Substitutions in an antibody Fv against a bacterial ABM domain protein

A negatively charged glutamate projects from a helix of the target, a bacterial ABM domain-containing protein, toward the first loop of the antibody light chain. Polar helical residues surround it, and a patch of methionines and leucines extends the site toward a strand.

Target sequence: MYVTELLSWQAKDKVTDQAMVLAVEAMLDDLRSLPGFLFQNLSKDSQDNWVEVYFWRTAEDAHQSNERMANKASLQQLMQLIKPESLKMEVMTPLQDSGFFLKNNISL

Starting design: VH: QVQLVQSGAEVKKPGASVKVSCKASGYTFTDSIMNWVRQATGQGLEWMGWMFVNVDVPGYAQKFQGRVTMTRNTSISTAYMELSSLRSEDTAVYYCARRDISDDSELGPGMDVWGQGTTVTVSS VL: QSVLTQPPSVSAAPGQKVTISCSGSSSNLRYFSVYWYQQLPGTAPKLLIYSSNKRPSGIPDRFSGSKSGTSATLGITGLQTGDEADYYCGTLDISESLGEVFGGGTKLTVL

Backbone model:
């Protein structure tokens, strides 16, 4: 089974949406190199919070990714755009899904 | 041998600035994050910030934001920490400490090599 | 005062075992490994445990670490008088933009 990681944050003053998107995109090569990486996207909610969703193969992969990305300059550069006290992070076990990974032959 | 050697002790007056240097040897300087940590006499460790050496990107602890600047010179493998508007409570030993981020490191965010420390005394 | 909470002191006799606790929160130890540092009197800190439970080369296996939830523990068995030192836990913290935070330190006395 896979796990879901949810992050949310608020941007610092004067950070444009484009700057935030580009900073998150700059992490993708680093993220794709990590064990267990399956999926990532970035959105904004109706209250102007940025929201990032990840899927990882295991909870251990998700937890290890936190420390591995901490050694990447791409994450440090993203953190320059984020109000530090606003950052929230949670790893959750799915209780139900639509079977997307099985239907697309993605082994878990 | 991996080694960090810091500049000598400093005595400063309130309101002045201090710049401490940290020269690295025995490893690829750009494969590191250099941290700065201080410790007042009889007190604990206090993280001040870091420098991603390869890309020249610092990050500062909120307590020091606006008063601290961290820089580096890769041609001489040296990191610097400058603290301005000094007060008596800034009297401490200041350490540089590296985080190894080379491809074959298994240490994660651990600070595996520390400088000898630089005593900064702020007195009027 | 410190983000991570450690007992201010612990003590035990030579040959005995001691544990040192480190208590954090959902902004740090929930998501990140703990690191332990030993500071002998008059010296710089030295990395003792990394990634919560691993030892750098040269650290004897009588030093051990563990982490569960928002709490971490350093264990020291076969205590020696040379183990008298201050011990600090450290980790990354979300509130510091993934910067470091330390515990207040624990003074170990071997008597």

Numbering is sequential along each chain. Antibody residues are marked heavy-chain or light-chain, and unmarked residues belong to the target. At the start, the glutamate, Glu67, accepts hydrogen bonds from light-chain Ser33 and Tyr35. CDR-L3 covers Leu75, Met79, Leu87 and Met89, while the heavy-chain loops gather around Asn71 and Gln76. All structures and changes in binding described here are computed, and none has been checked by experiment.

Mutant 1. Heavy-chain I101V, in CDR-H3, is predicted to be neutral. Valine rests against Asn71 just as isoleucine does, so the extra carbon of isoleucine seems to add little. The starting design remains the best design so far.

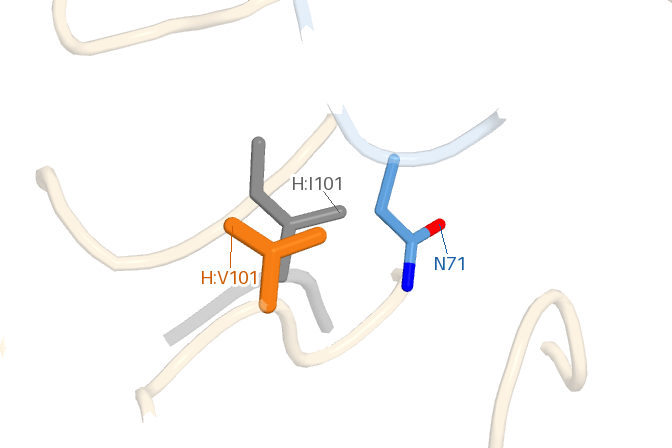
Heavy-chain I101V beside Asn71, with the old side chain in gray, the new one in orange and the target in blue. In every panel, a dashed line is a polar contact in that particular model; only those that persist from model to model count as bonds in the text.

Mutant 2. Light-chain S33Y, in CDR-L1, is predicted to bind better and is kept. Serine hydrogen-bonds to Glu67 through both side chain and backbone. Tyrosine preserves the backbone bond, lays its ring against His63 and Glu67, and reaches Glu60 with a hydrogen bond. Covering more of the helix probably helps, although CDR-H3 also shifts: heavy-chain Asp104 and Leu107 engage Arg68, while heavy-chain Arg99 loses its bonds to Ala70 and Asn71.

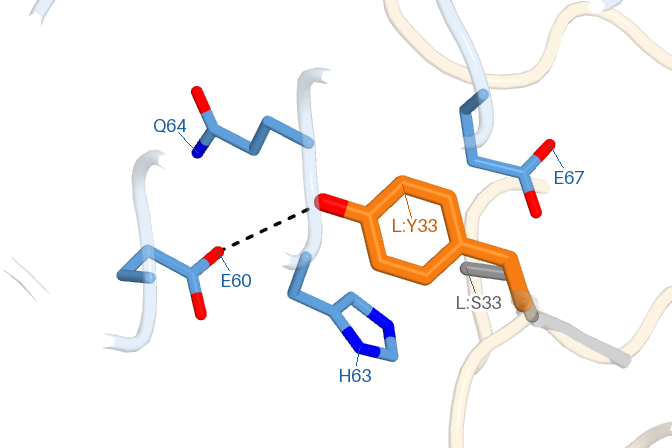
Light-chain S33Y with Glu60, His63, Gln64 and Glu67.

Mutant 3. Heavy-chain I101L with light-chain I94T/S95W is disfavored by the calculation and dropped. Heavy-chain Leu101 still meets Asn71. In CDR-L3, light-chain Thr94 keeps Leu87 but loses Lys88, and the bulky light-chain Trp95 only grazes Pro84, Glu85 and Leu87. Nonpolar packing may be lost with little in return, but no single substitution can be blamed.

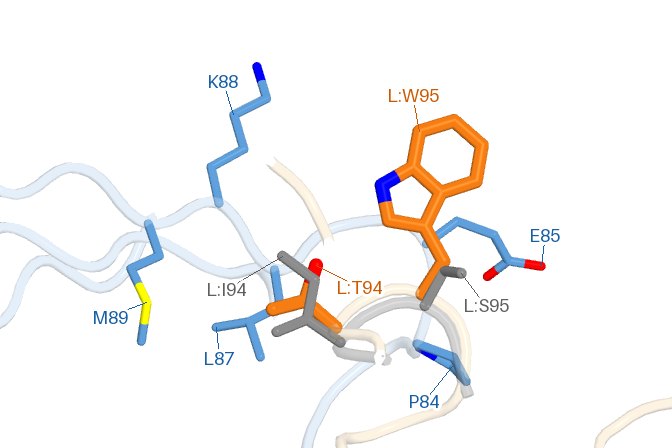
Light-chain I94T/S95W with Pro84, Glu85, Leu87, Lys88 and Met89.

Mutant 4. With heavy-chain I101N, predicted affinity is lower, so isoleucine stays. Asparagine still touches Asn71, but neighboring contacts change: heavy-chain Asp103 gains a salt bridge to Lys72, while heavy-chain Asp104 and Leu107 release Arg68 and Gln64, respectively. Since valine is tolerated, a branched nonpolar side chain may help hold this loop in place.

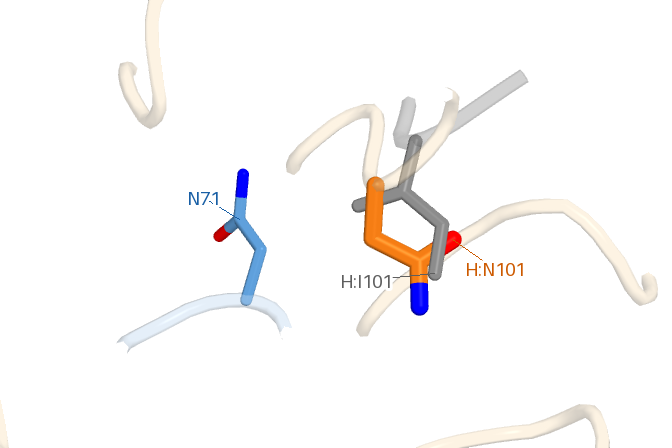
Heavy-chain I101N beside Asn71.

Mutant 5. Light-chain Y35R/S97L is predicted to be beneficial, and both substitutions are carried forward. Arginine replaces the tyrosine's hydrogen bond to Glu67 with a salt bridge, matching the charge of the carboxylate. Leucine extends the serine's contact with Met79 to Ile82, Pro84 and Leu87, a nonpolar surface suited to it. Either change could account for the gain.

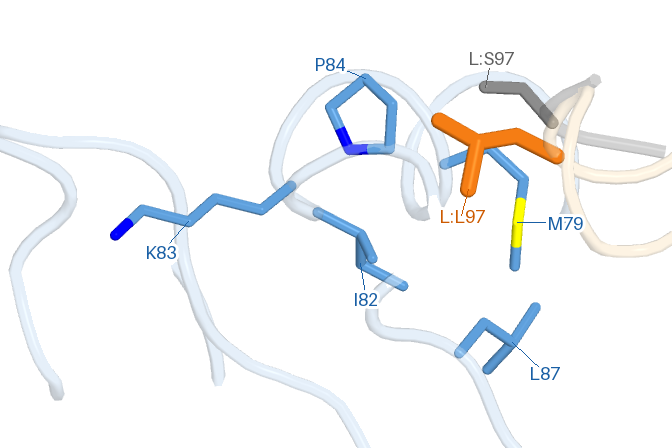
Light-chain S97L with Met79, Ile82, Lys83, Pro84 and Leu87.

Mutant 6. Heavy-chain I101V with light-chain R35Y is predicted to bind worse than the best design so far and is discarded. Valine maintains the Asn71 contact, whereas the salt bridge to Glu67 reverts to a hydrogen bond. Because the valine is neutral in mutant 1, suspicion falls on the lost arginine.

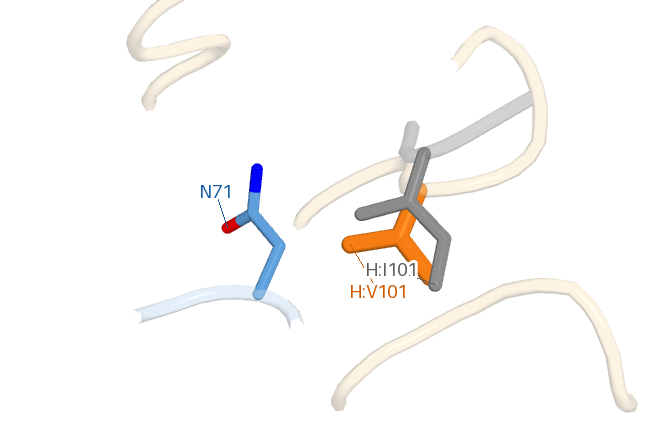
Heavy-chain I101V next to Asn71.

Mutant 7. Light-chain R35Y alone is predicted to be deleterious. Tyrosine again offers Glu67 a hydrogen bond in place of a salt bridge, and no other contact changes. This isolates the contribution of light-chain Arg35, which is retained, and suggests that Glu67 prefers a charged partner here to a neutral donor.

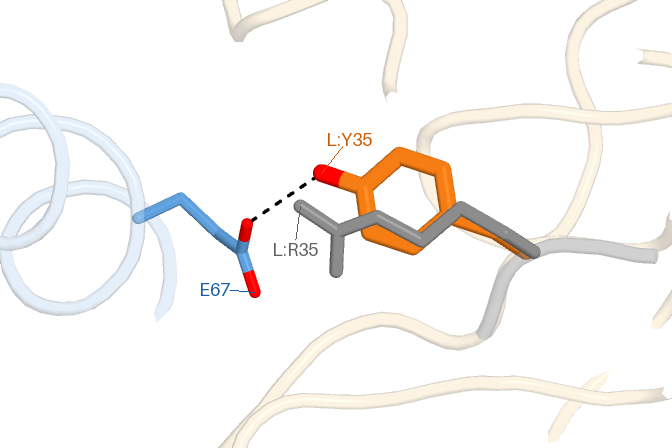
Light-chain R35Y beside Glu67.

Mutant 8. Heavy-chain W50S/V57L with light-chain S95Q is favored by the calculation and becomes the best design so far. In CDR-H2, a tryptophan that by now only brushes Gln76 gives way to a serine with no lasting target contact, and leucine takes over valine's packing against Gln76 and Gln77. Light-chain Gln95 reaches farther than serine, lying against Glu85 and hydrogen-bonding to the Leu87 backbone. Light-chain Lys67, in the framework, also gains a bond to His63. The credit cannot be divided among the substitutions.

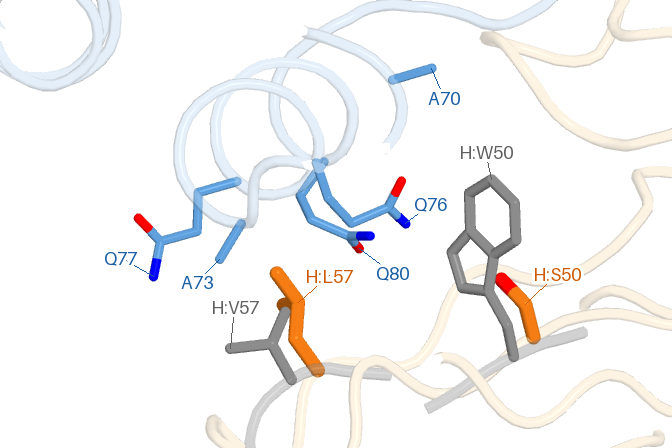
Heavy-chain W50S/V57L with Ala70, Ala73, Gln76, Gln77 and Gln80.

Mutant 9. Light-chain L92N, in CDR-L3, lowers predicted affinity and is not kept. Leucine only skims Glu67 and Ala70, and asparagine skims Ala70, so direct contacts explain little. The effect may be indirect, since hydrogen bonds disappear between heavy-chain Arg99 and Asn71, the light-chain Tyr33 backbone and Glu67, and light-chain Lys67 and His63.

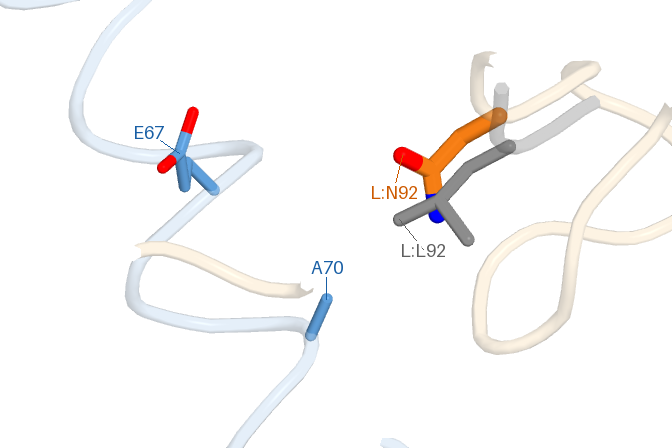
Light-chain L92N with Glu67 and Ala70.

Mutant 10. Light-chain Y31F/L97Q leaves predicted affinity about the same and is not adopted. Lacking the hydroxyl, light-chain Phe31 loses the bond to the Val91 backbone and, along the strand, touches only Met89. Light-chain Gln97 trades packing against Met79 and Pro84 for a hydrogen bond to Gln76. New polar contacts, including a salt bridge from light-chain Arg30 to Glu90, may offset the losses.

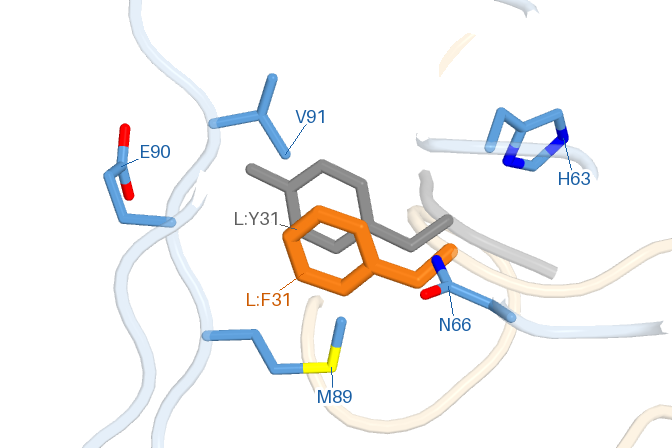
Light-chain Y31F with His63, Asn66, Met89, Glu90 and Val91.

Mutant 11. Light-chain I94F/Q95S/L97G is predicted to be neutral, so the best design so far stands. Phenylalanine keeps isoleucine's contacts with Leu87 and Met89, serine gives up the Leu87 backbone bond, and glycine scarcely reaches Met79 and Pro84. The contacts do not explain why these losses cost so little. The aromatic ring may compensate, or light-chain positions 95 and 97 may simply be permissive.

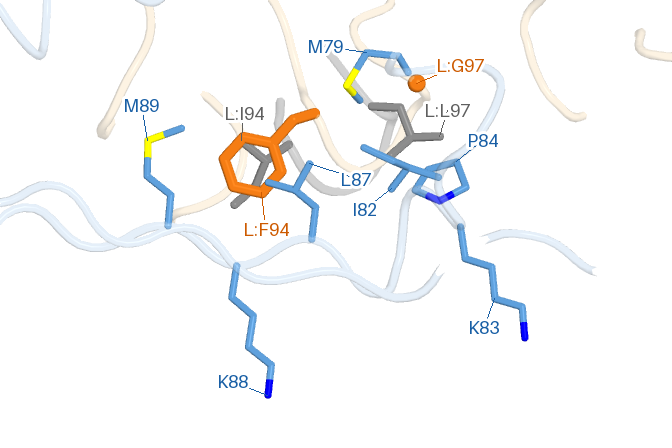
Light-chain I94F/L97G with Met79, Pro84, Leu87, Lys88 and Met89.

Mutant 12. The calculation neither favors nor disfavors heavy-chain L107H, and leucine stays. Both side chains lie against Gln64 and Arg68, which suggests that this CDR-H3 position accepts either polar or nonpolar groups of similar bulk.

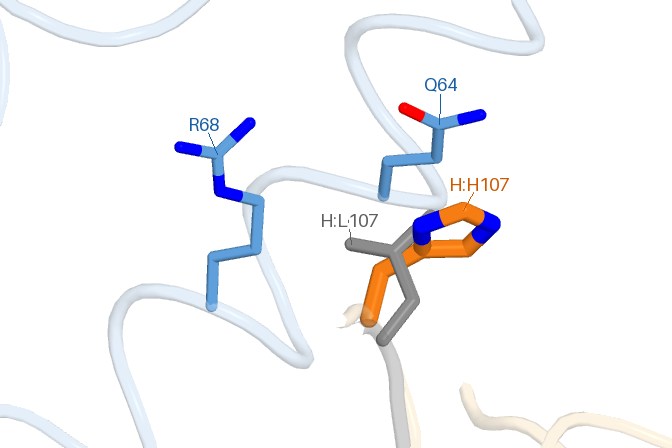
Heavy-chain L107H with Gln64 and Arg68.

Mutant 13. Light-chain L92R is predicted to bind worse and is set aside. Where leucine hardly meets the target, arginine forms a salt bridge to Glu67, contacts Ala70 and hydrogen-bonds to Asn71. However, heavy-chain Arg99 loses Asn71, as in mutant 9, and light-chain Gln95 loses its bond to Leu87. Leucine probably supports its neighbors in a way that neither polar replacement can.

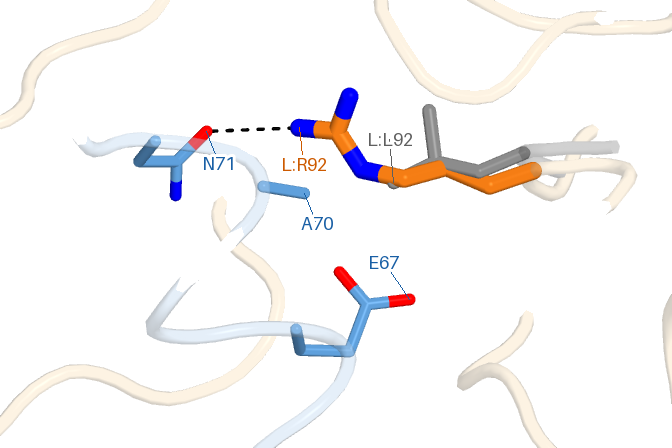
Light-chain L92R with Glu67, Ala70 and Asn71.

Mutant 14. For light-chain F32Y, in CDR-L1, predicted affinity is lower, and phenylalanine is retained. Tyrosine keeps the Asn66 contact and adds Met89, while light-chain Lys67 loses its bond to His63. The added hydroxyl finds no hydrogen-bonding partner on the target and may be costly to remove from water, though the contacts leave the cause uncertain.

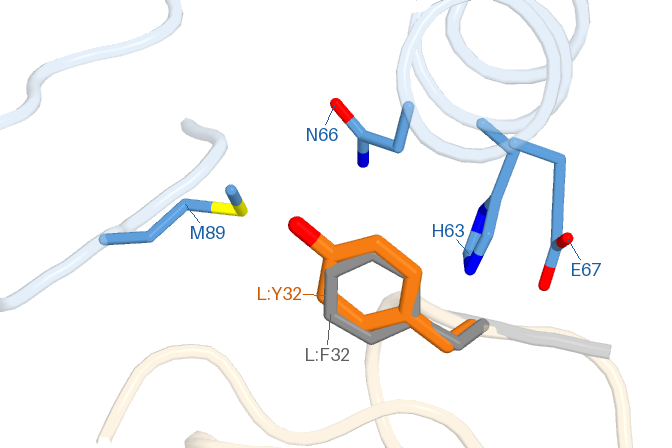
Light-chain F32Y with His63, Asn66, Glu67 and Met89.

The best design overall is mutant 8, which carries heavy-chain W50S/V57L and light-chain S33Y/Y35R/S95Q/S97L. It is predicted to bind far better than the starting design, and its interface is modelled with confidence.

Final design: VH: QVQLVQSGAEVKKPGASVKVSCKASGYTFTDSIMNWVRQATGQGLEWMGSMFVNVDLPGYAQKFQGRVTMTRNTSISTAYMELSSLRSEDTAVYYCARRDISDDSELGPGMDVWGQGTTVTVSS VL: QSVLTQPPSVSAAPGQKVTISCSGSSSNLRYFYVRWYQQLPGTAPKLLIYSSNKRPSGIPDRFSGSKSGTSATLGITGLQTGDEADYYCGTLDIQELLGEVFGGGTKLTVL

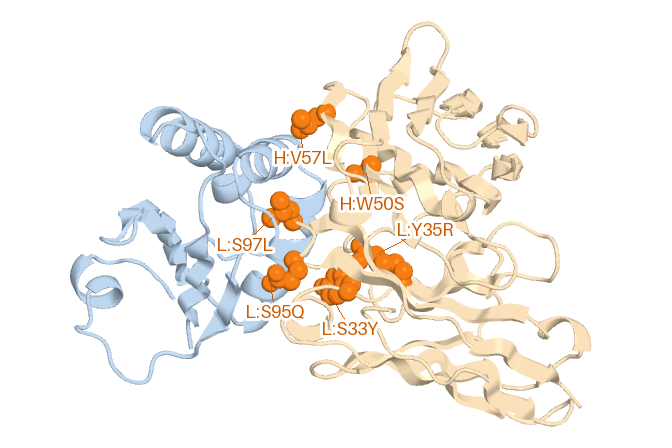
The final complex, with the target in pale blue, the antibody in pale orange and the side chains that differ from the start as orange spheres.

Against this target, the predictions most clearly favor a binder built around Glu67, with arginine at light-chain 35 to pair with its charge and tyrosine at light-chain 33 to cover it and His63. Near Asn71, they favor isoleucine or valine at heavy-chain 101, alongside the hydrogen bond from heavy-chain Arg99. Heavy-chain Phe52 and Leu57 cover the helix around Gln76, and light-chain Ile94 and Leu98 supply nonpolar contacts to the methionine and leucine patch, although their individual contributions are not isolated. Heavy-chain 107 accepts histidine, and light-chain 31, 95 and 97 tolerate change in certain combinations. The predictions disfavor asparagine at heavy-chain 101, tyrosine at light-chain 32 or 35, and polar replacements for light-chain Leu92, even one that adds direct contacts with the target.